Q: The starting design is an 80-residue minibinder against a YCII-related domain-containing protein from Boseongicola.

Target sequence: MTRMISIARIDPSKKREDWIAEHDAKFGQYATIAGAFAHPEDKNQIAVVMNVTDLDGLRAASRSADGDTFMRERGFIEQLDYFLEA

Starting binder: MIEISSLEDFRRAVREYAEERGLSPESLVVRLAAAIAEADDEEEARRLYRRLERLSDGVPGSAAYRMARLAEAYLELRSR

Predicted complex (target, then binder):
Amino acid sequence: MTRMISIARIDPSKKREDWIAEHDAKFGQYATIAGAFAHPEDKNQIAVVMNVTDLDGLRAASRSADGDTFMRERGFIEQLDYFLEA
Amino acid sequence: MIEISSLEDFRRAVREYAEERGLSPESLVVRLAAAIAEADDEEEARRLYRRLERLSDGVPGSAAYRMARLAEAYLELRSR
């Protein structure tokens, strides 16, 4: 297991109240969200900390048509950067 | 999916995918793809591609992944 930070552009109007729980239900076998941070000025930017147990599985699931649609419907637009635990 | 056989094919594929995903011209992956299309210098083109490829390895990286595959096809074409 390793920790990861993902910086993403989002559409906050599509964000659901229970979005962390929904993420973990969908992708939790690969990674779970440990925390989320708002950008102080840009509402369209978020940082997410994840505990990753299977990075290759998370890549495949999020790239699939089903996973991509799931994320887009919940406001994910694009990844801006990511960092892995050193 | 349109096979990349020219610069114009690459530009069209990037535009069509961006429209499908609702990505603006200011989107990071769209800007990187456009910069790759405009790069005359092979070293600069590969530097831009490496940034896009690294984003494609992140999660969720679906937009970067798709753009990286398009850019890879284009760079293979122009290296011939």
């Amino acid at each position: 297991m390793t920790r990861m930070i993902s910086i993403a552009r989002i559409d906050p109007s599509k964000k659901r109240e229970d979005w962390i729980a929904e993420h973990d239900a969908k992708f939790g076998q690969y990674a779970t969200i440990a925390g989320a941070f708002a950008h102080p000025e840009d509402k369209n930017q978020i940082a997410v900390v994840m505990n990753v147990t299977d990075l290759d599985g998370l890549r495949a699931a999020s790239r699939s048509a089903d996973g991509d649609t799931f994320m887009r419907e919940r406001g994910f637009i694009e990844q801006l950067d990511y960092f892995l635990e050193a | 999916m349109i096979e990349i056989s020219s610069l114009e094919d690459f530009r069209r594929a990037v535009r069509e995918y961006a429209e499908e995903r609702g990505l603006s011209p200011e989107s990071l992956v769209v800007r990187l793809a456009a910069a790759i299309a405009e790069a005359d210098d092979e070293e600069e083109a590969r530097r831009l591609y490496r940034r896009l490829e690294r984003l494609s390895d992140g999660v969720p990286g679906s937009a970067a992944y798709r753009m990286a595959r398009l850019a890879e096809a284009y760079l293979e074409l122009r290296s011939r």

How does it sit on the target?

A: Its central loop rests Val59 against target Met4, Leu58 and Arg59, and Pro60 against target Met71 and Phe76. Binder Leu28, Val29 and Leu55 form backbone hydrogen bonds with a target strand at Glu78 and Gln79, while binder Arg21 and Ser62 meet target Asp68. All structures and outcomes here are computed, and none of these binders has been made or assayed.

Q: What does Leu28Ser do?

A: The modelled interaction gets weaker. Leu28, in the binder's second helix, leans on target Leu80, a nonpolar contact that serine is probably too small and polar to keep. The variant cannot be placed reliably, so its contacts are unknown.

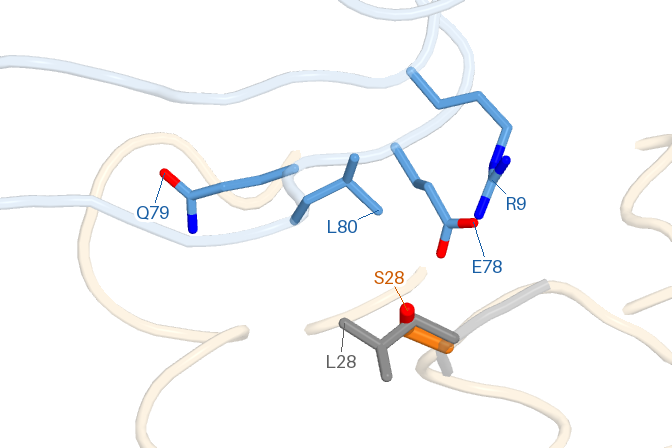
Leu28Ser beside target Glu78 and Leu80, with the old side chain gray, the new one orange and target residues blue. These views use one predicted model apiece and draw its polar contacts as dashes; the text counts only contacts that most of the models share.

Q: And Ser27Arg/Tyr65Trp?

A: This pair is predicted to be strongly deleterious. Binder Ser27 hydrogen-bonds to target Glu78, and binder Tyr65 lies against target Arg63. Either larger side chain might crowd its site, but no dependable arrangement emerges to show this.

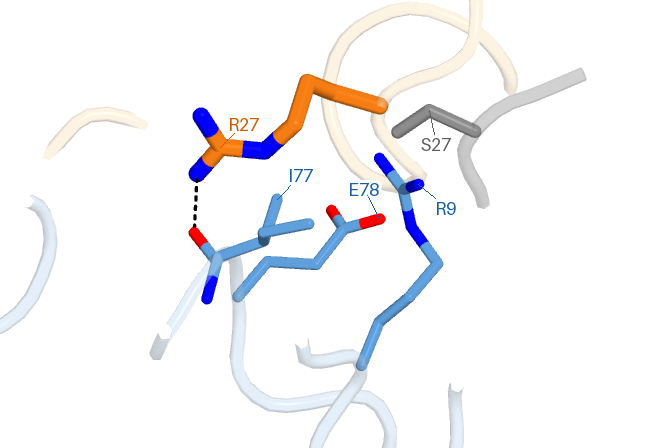
Ser27Arg with target Arg9, Ile77 and Glu78.

Q: How does Leu55Ile/Asp57Val fare?

A: It weakens the modelled interaction. Originally, Leu55 in the binder's third helix touches target Leu80, and the backbone of binder Asp57 bonds to target Arg59. Side chains branching near the backbone may distort this stretch, though the variant's placement is uncertain.

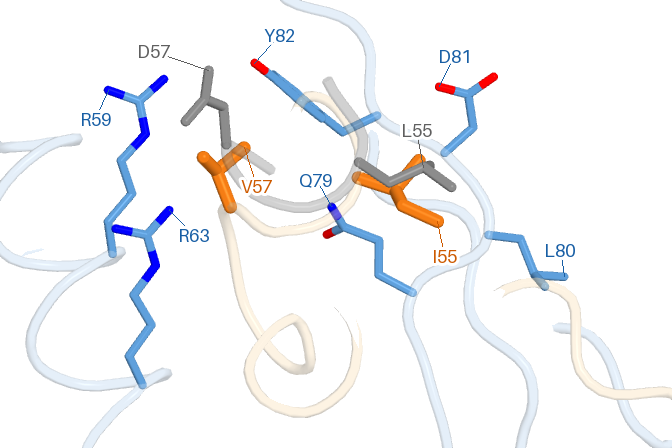
Leu55Ile/Asp57Val with target Arg59, Gln79, Leu80 and Tyr82.

Q: What about Leu55Phe/Asp57Gln?

A: It is also predicted to be deleterious, again without a trustworthy pose. Neither new residue branches near the backbone, so branching cannot explain both results. Leucine's fit or aspartate's charge may matter.

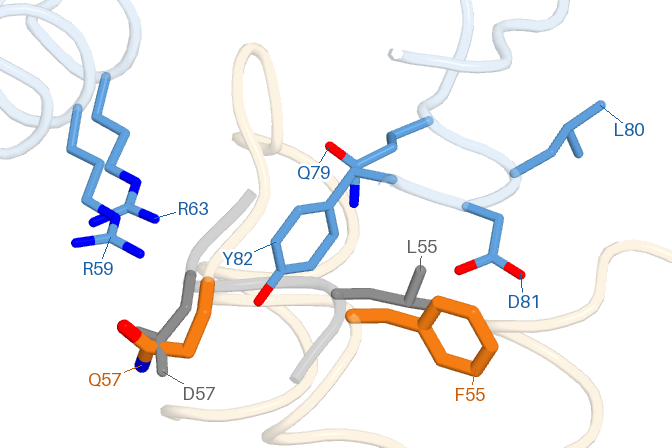
Leu55Phe/Asp57Gln with target Arg59, Gln79, Leu80 and Tyr82.

Q: What happens with Arg21Tyr/Ser62Gly?

A: The modelled interaction gets much stronger, and this becomes the running best. Arg21, in the binder's first helix, forms a salt bridge with target Asp68 but sits near the positive target Arg72. Tyrosine rests against both, plausibly relieving repulsion. In the fourth helix, Gly62 bonds to target Asp68 through its backbone, replacing serine's hydrogen bond. Binder Asp57 also gains a salt bridge to target Arg59 and moves its backbone bond to target Gln79. Neither replacement can be credited alone.

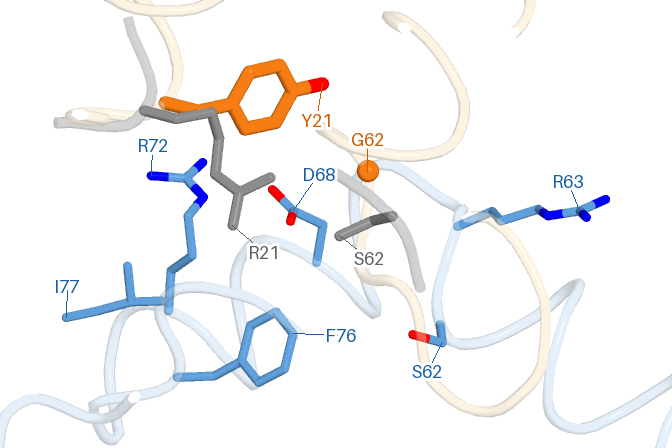
Arg21Tyr/Ser62Gly with target Arg63, Asp68 and Arg72.

Q: On that background, what does Glu20Met/Asp57Ser do?

A: Predicted binding falls sharply, and no reliable pose remains. Binder Glu20 only grazes target Arg72, whereas binder Asp57 contacts target Tyr82 and pairs with target Arg59. Losing that salt bridge seems the likelier cause.

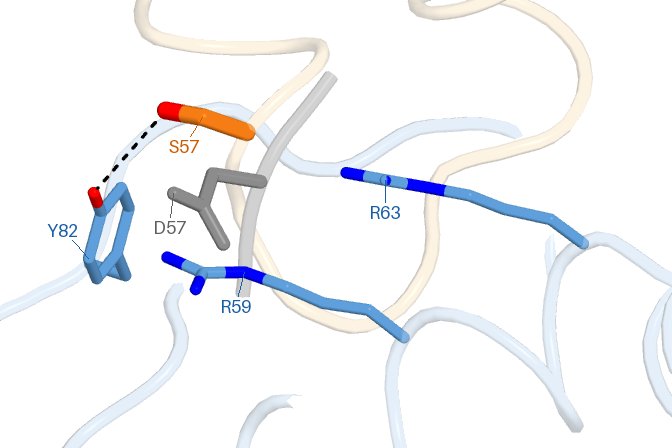
Asp57Ser with target Arg59, Arg63 and Tyr82.

Q: And Asp9Glu/Pro25Gly?

A: The pair is predicted to be beneficial and is carried forward. Neither position, in the first helix and the following loop, touches the target consistently before or after. Nearby binder Ser27 regains its starting hydrogen bond to target Glu78. Glycine may let the loop adjust, but direct contacts do not explain the gain.

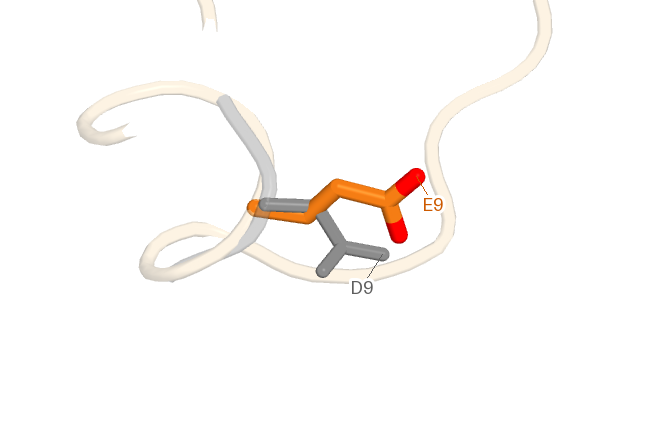
Asp9Glu, with no target residue close enough to be drawn.

Q: What comes of Glu20Leu/Ser27Thr?

A: The modelled interaction is weaker than in the running best. Binder position 20 still only skims target Arg72. Thr27 touches target Glu78 without serine's hydrogen bond, which suggests that keeping a hydroxyl is not enough if its orientation changes.

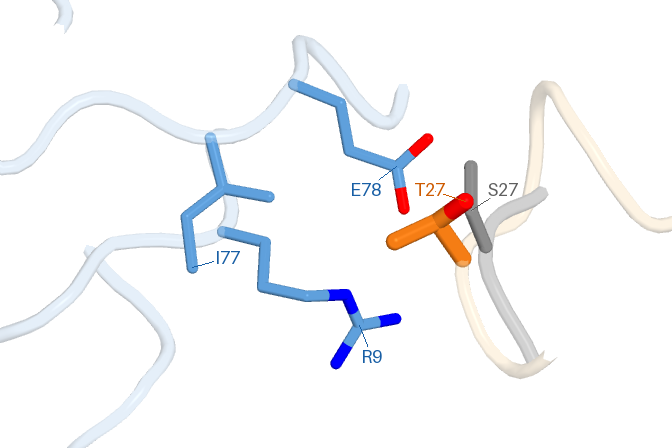
Ser27Thr with target Arg9, Ile77 and Glu78.

Q: How about Gly58Ile/Tyr65Ser?

A: It is predicted to be highly deleterious, with no settled placement. Binder Gly58 brushes target Met4, Leu55 and Tyr82, among others, and may leave no room for isoleucine. Ser65 also removes the ring that lies against target Arg63, so either replacement could be responsible.

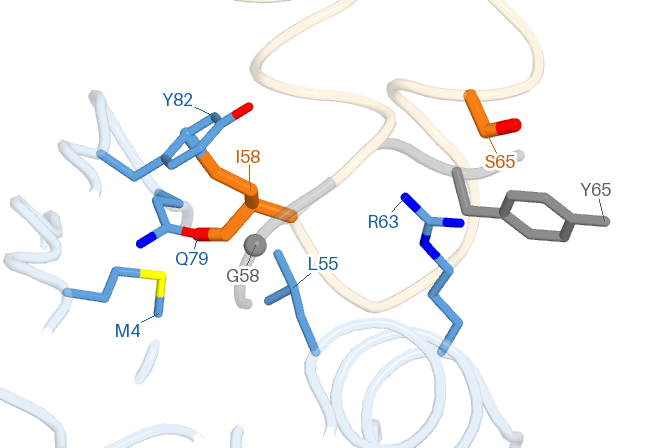
Gly58Ile/Tyr65Ser with target Met4, Leu55, Arg63 and Tyr82.

Q: What is the effect of Glu26Asp/Gly61Ala?

A: The modelled interaction gets much weaker. Binder position 26 goes from no lasting contact to a glancing one with target Arg9. Ala61 loses glycine's backbone hydrogen bond to target Ser62, and binder Asp57 loses its salt bridge. Even a methyl group may be enough to shift the central loop.

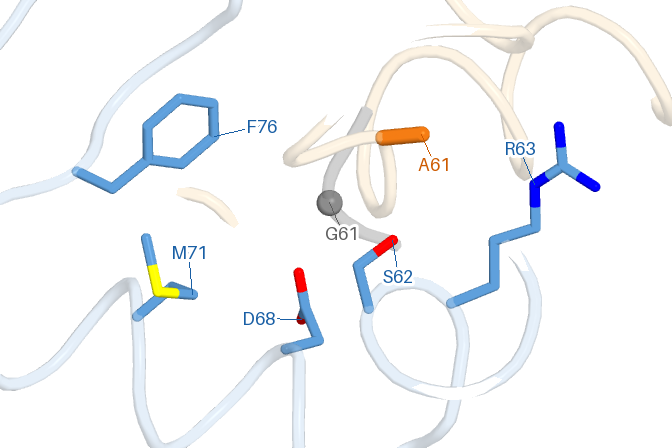
Gly61Ala with target Ser62, Arg63 and Asp68.

Q: And Leu23Ile/Leu55Ile?

A: A large loss of affinity is predicted. Binder Ile23 gives up leucine's faint contact with target Ile77, while binder Ile55 keeps the contacts with target Gln79 and Leu80. Elsewhere, binder Tyr21 slips off target Asp68 and binder Val59 off target Met71. The altered branching may change how the whole binder seats.

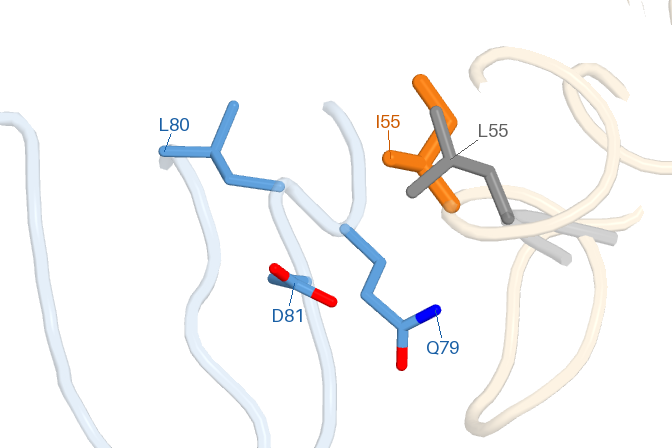
Leu55Ile with target Gln79, Leu80 and Asp81.

Q: What does Val59Gln do?

A: It strengthens the modelled interaction and joins the running best. Glutamine keeps valine's contacts with target Met50, Leu58 and Met71 and the backbone bond to target Gln79, while adding a hydrogen bond to target His23. Its methylene groups apparently suit the pocket's nonpolar walls, and its amide reaches a polar partner that valine cannot use.

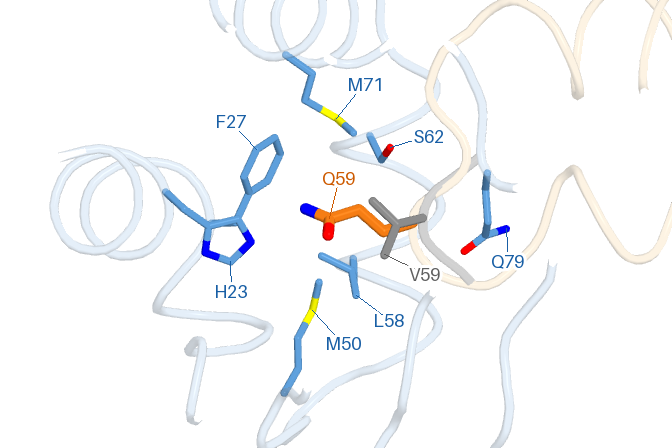
Val59Gln with target His23, Met50, Leu58 and Met71.

Q: How does Pro60Val compare with that?

A: It is predicted to be deleterious. Proline touches the target only lightly here, whereas valine settles against target Met71, Phe76 and Glu78. However, binder Arg54 loses its salt bridge to target Asp81 and binder Tyr21 leaves target Asp68, even as other bonds form. Proline's value may lie in holding the loop's shape.

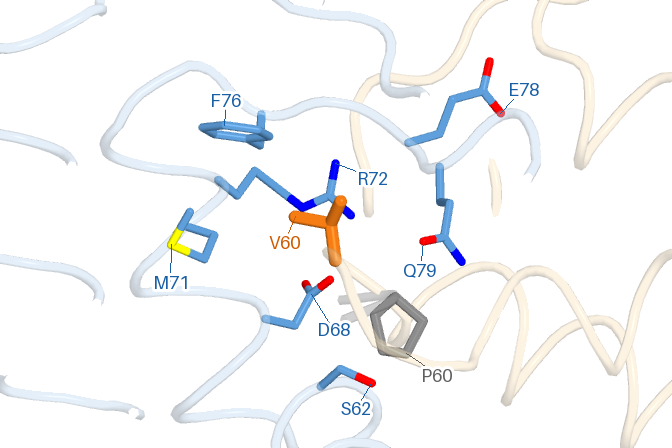
Pro60Val with target Met71, Phe76 and Glu78, the old binder laid onto the new pose.

Q: What about Gly61Gln?

A: The modelled interaction weakens greatly. Glutamine reaches target Glu78, but the backbone bond to target Ser62 disappears, and binder Gln59 loses touch with target Met71. Together with the alanine variant, this suggests that the position needs glycine's small size or backbone freedom.

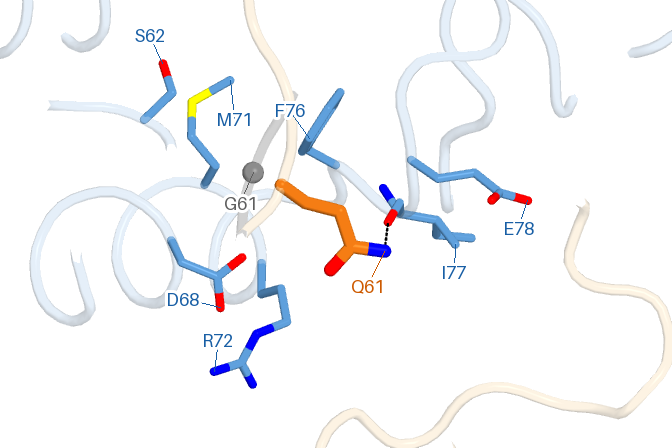
Gly61Gln with target Ser62, Met71 and Glu78.

Q: What happens with Leu55Ala/Gln59Glu?

A: This variant is predicted to be strongly deleterious. Ala55 keeps the backbone bond to target Gln79 but no longer reaches target Leu80. Glu59 retains glutamine's contacts, yet puts a charge in a largely nonpolar pocket. Both the lost packing and the cost of burying a charge could contribute.

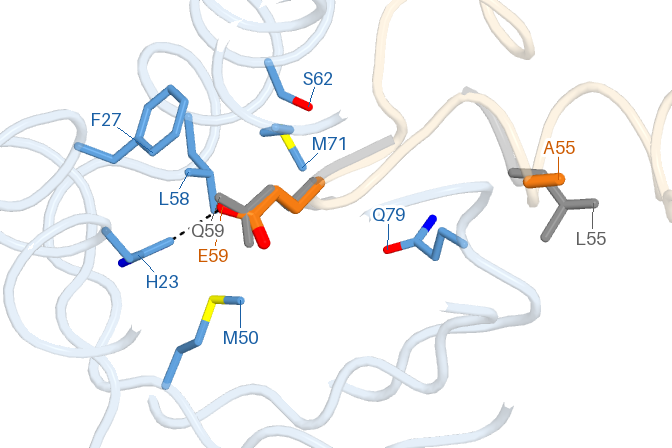
Leu55Ala/Gln59Glu with target His23, Met50, Met71 and Gln79.

Q: And Asp57Glu/Gln59Thr?

A: Computed binding is far weaker. Glu57 keeps aspartate's charge but loses the salt bridge to target Arg59, so length probably matters. Thr59 hydrogen-bonds to target Ser6 instead of His23 and no longer reaches target Met71.

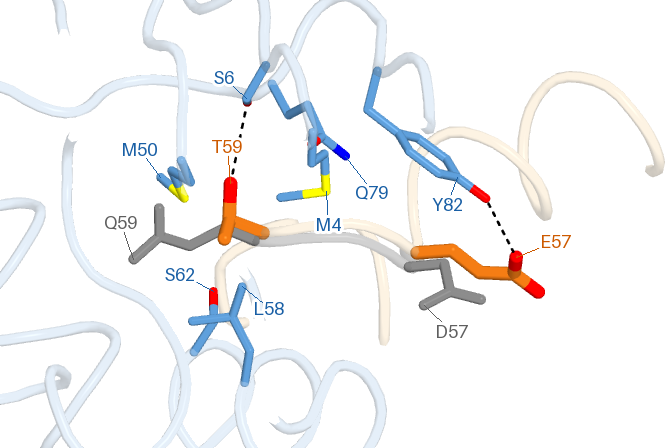
Asp57Glu/Gln59Thr with target Ser6, Met50, Leu58 and Tyr82.

Q: How does Asp57Tyr/Gln59Tyr fare?

A: The modelled interaction becomes much weaker. Tyr57 lies against target Arg59, Arg63 and Tyr82, but lacks the salt bridge and the backbone bond to target Gln79. Tyr59 keeps the bond to target His23 and extends to target Phe27 and Ser62. The added surface apparently fails to offset the lost bonds, or the rings strain the loop.

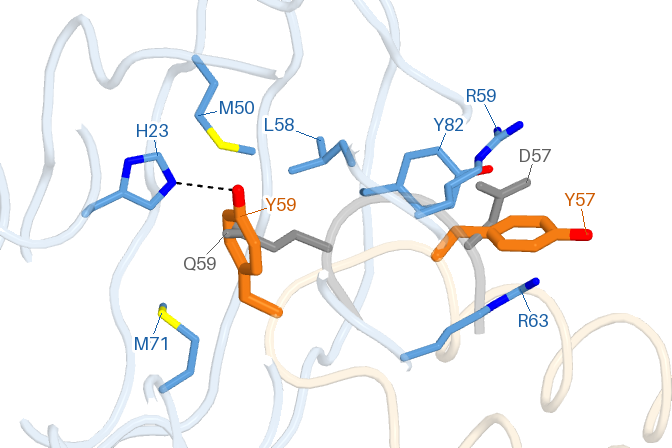
Asp57Tyr/Gln59Tyr with target His23, Met50, Arg59 and Tyr82.

Q: Which design is best overall?

A: The one carrying Asp9Glu/Arg21Tyr/Pro25Gly/Val59Gln/Ser62Gly. It is predicted to bind far better than the start, and its interface is modelled with confidence.

Final binder: MIEISSLEEFRRAVREYAEEYGLSGESLVVRLAAAIAEADDEEEARRLYRRLERLSDGQPGGAAYRMARLAEAYLELRSR

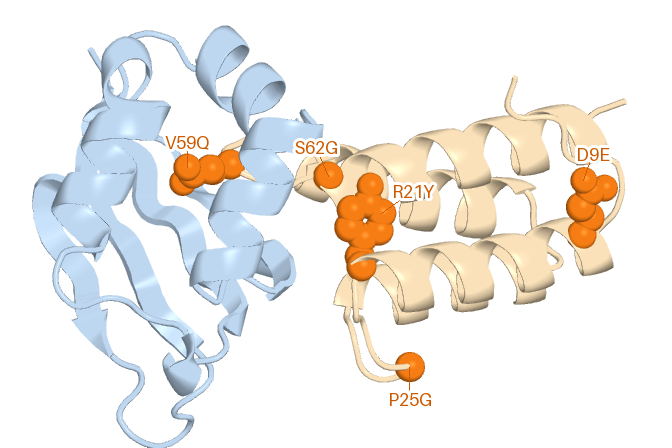
The whole final complex, target pale blue and binder pale orange, with side chains that differ from the start as orange spheres.

Q: What does this target want from a binder?

A: The predictions favor a precisely shaped central loop. Binder Asp57 supplies a short acidic side chain for target Arg59, and binder Gln59 a neutral amide that reaches target His23 within a nonpolar pocket. Around them, the binder does best with Gly58, Pro60 and Gly61. The evidence is clearest at positions 59, 60 and 61, where single replacements isolate the effect.

Along the target strand, they favor backbone hydrogen bonds to Glu78 and Gln79, with binder Leu28 and Leu55 covering target Leu80, binder Ser27 bonding to target Glu78, and binder Arg54 pairing with target Asp81. Beside the target helices, they favor binder Tyr21 and Gly62 together at target Asp68, with binder Tyr65 against target Arg63.

They argue against shrinking or reshaping those leucines, adding side chains to the central loop's glycines, and probably against a positive charge near target Arg72 or a negative one in the pocket. Extra contact is not expected to help when it costs the loop its shape or its polar bonds.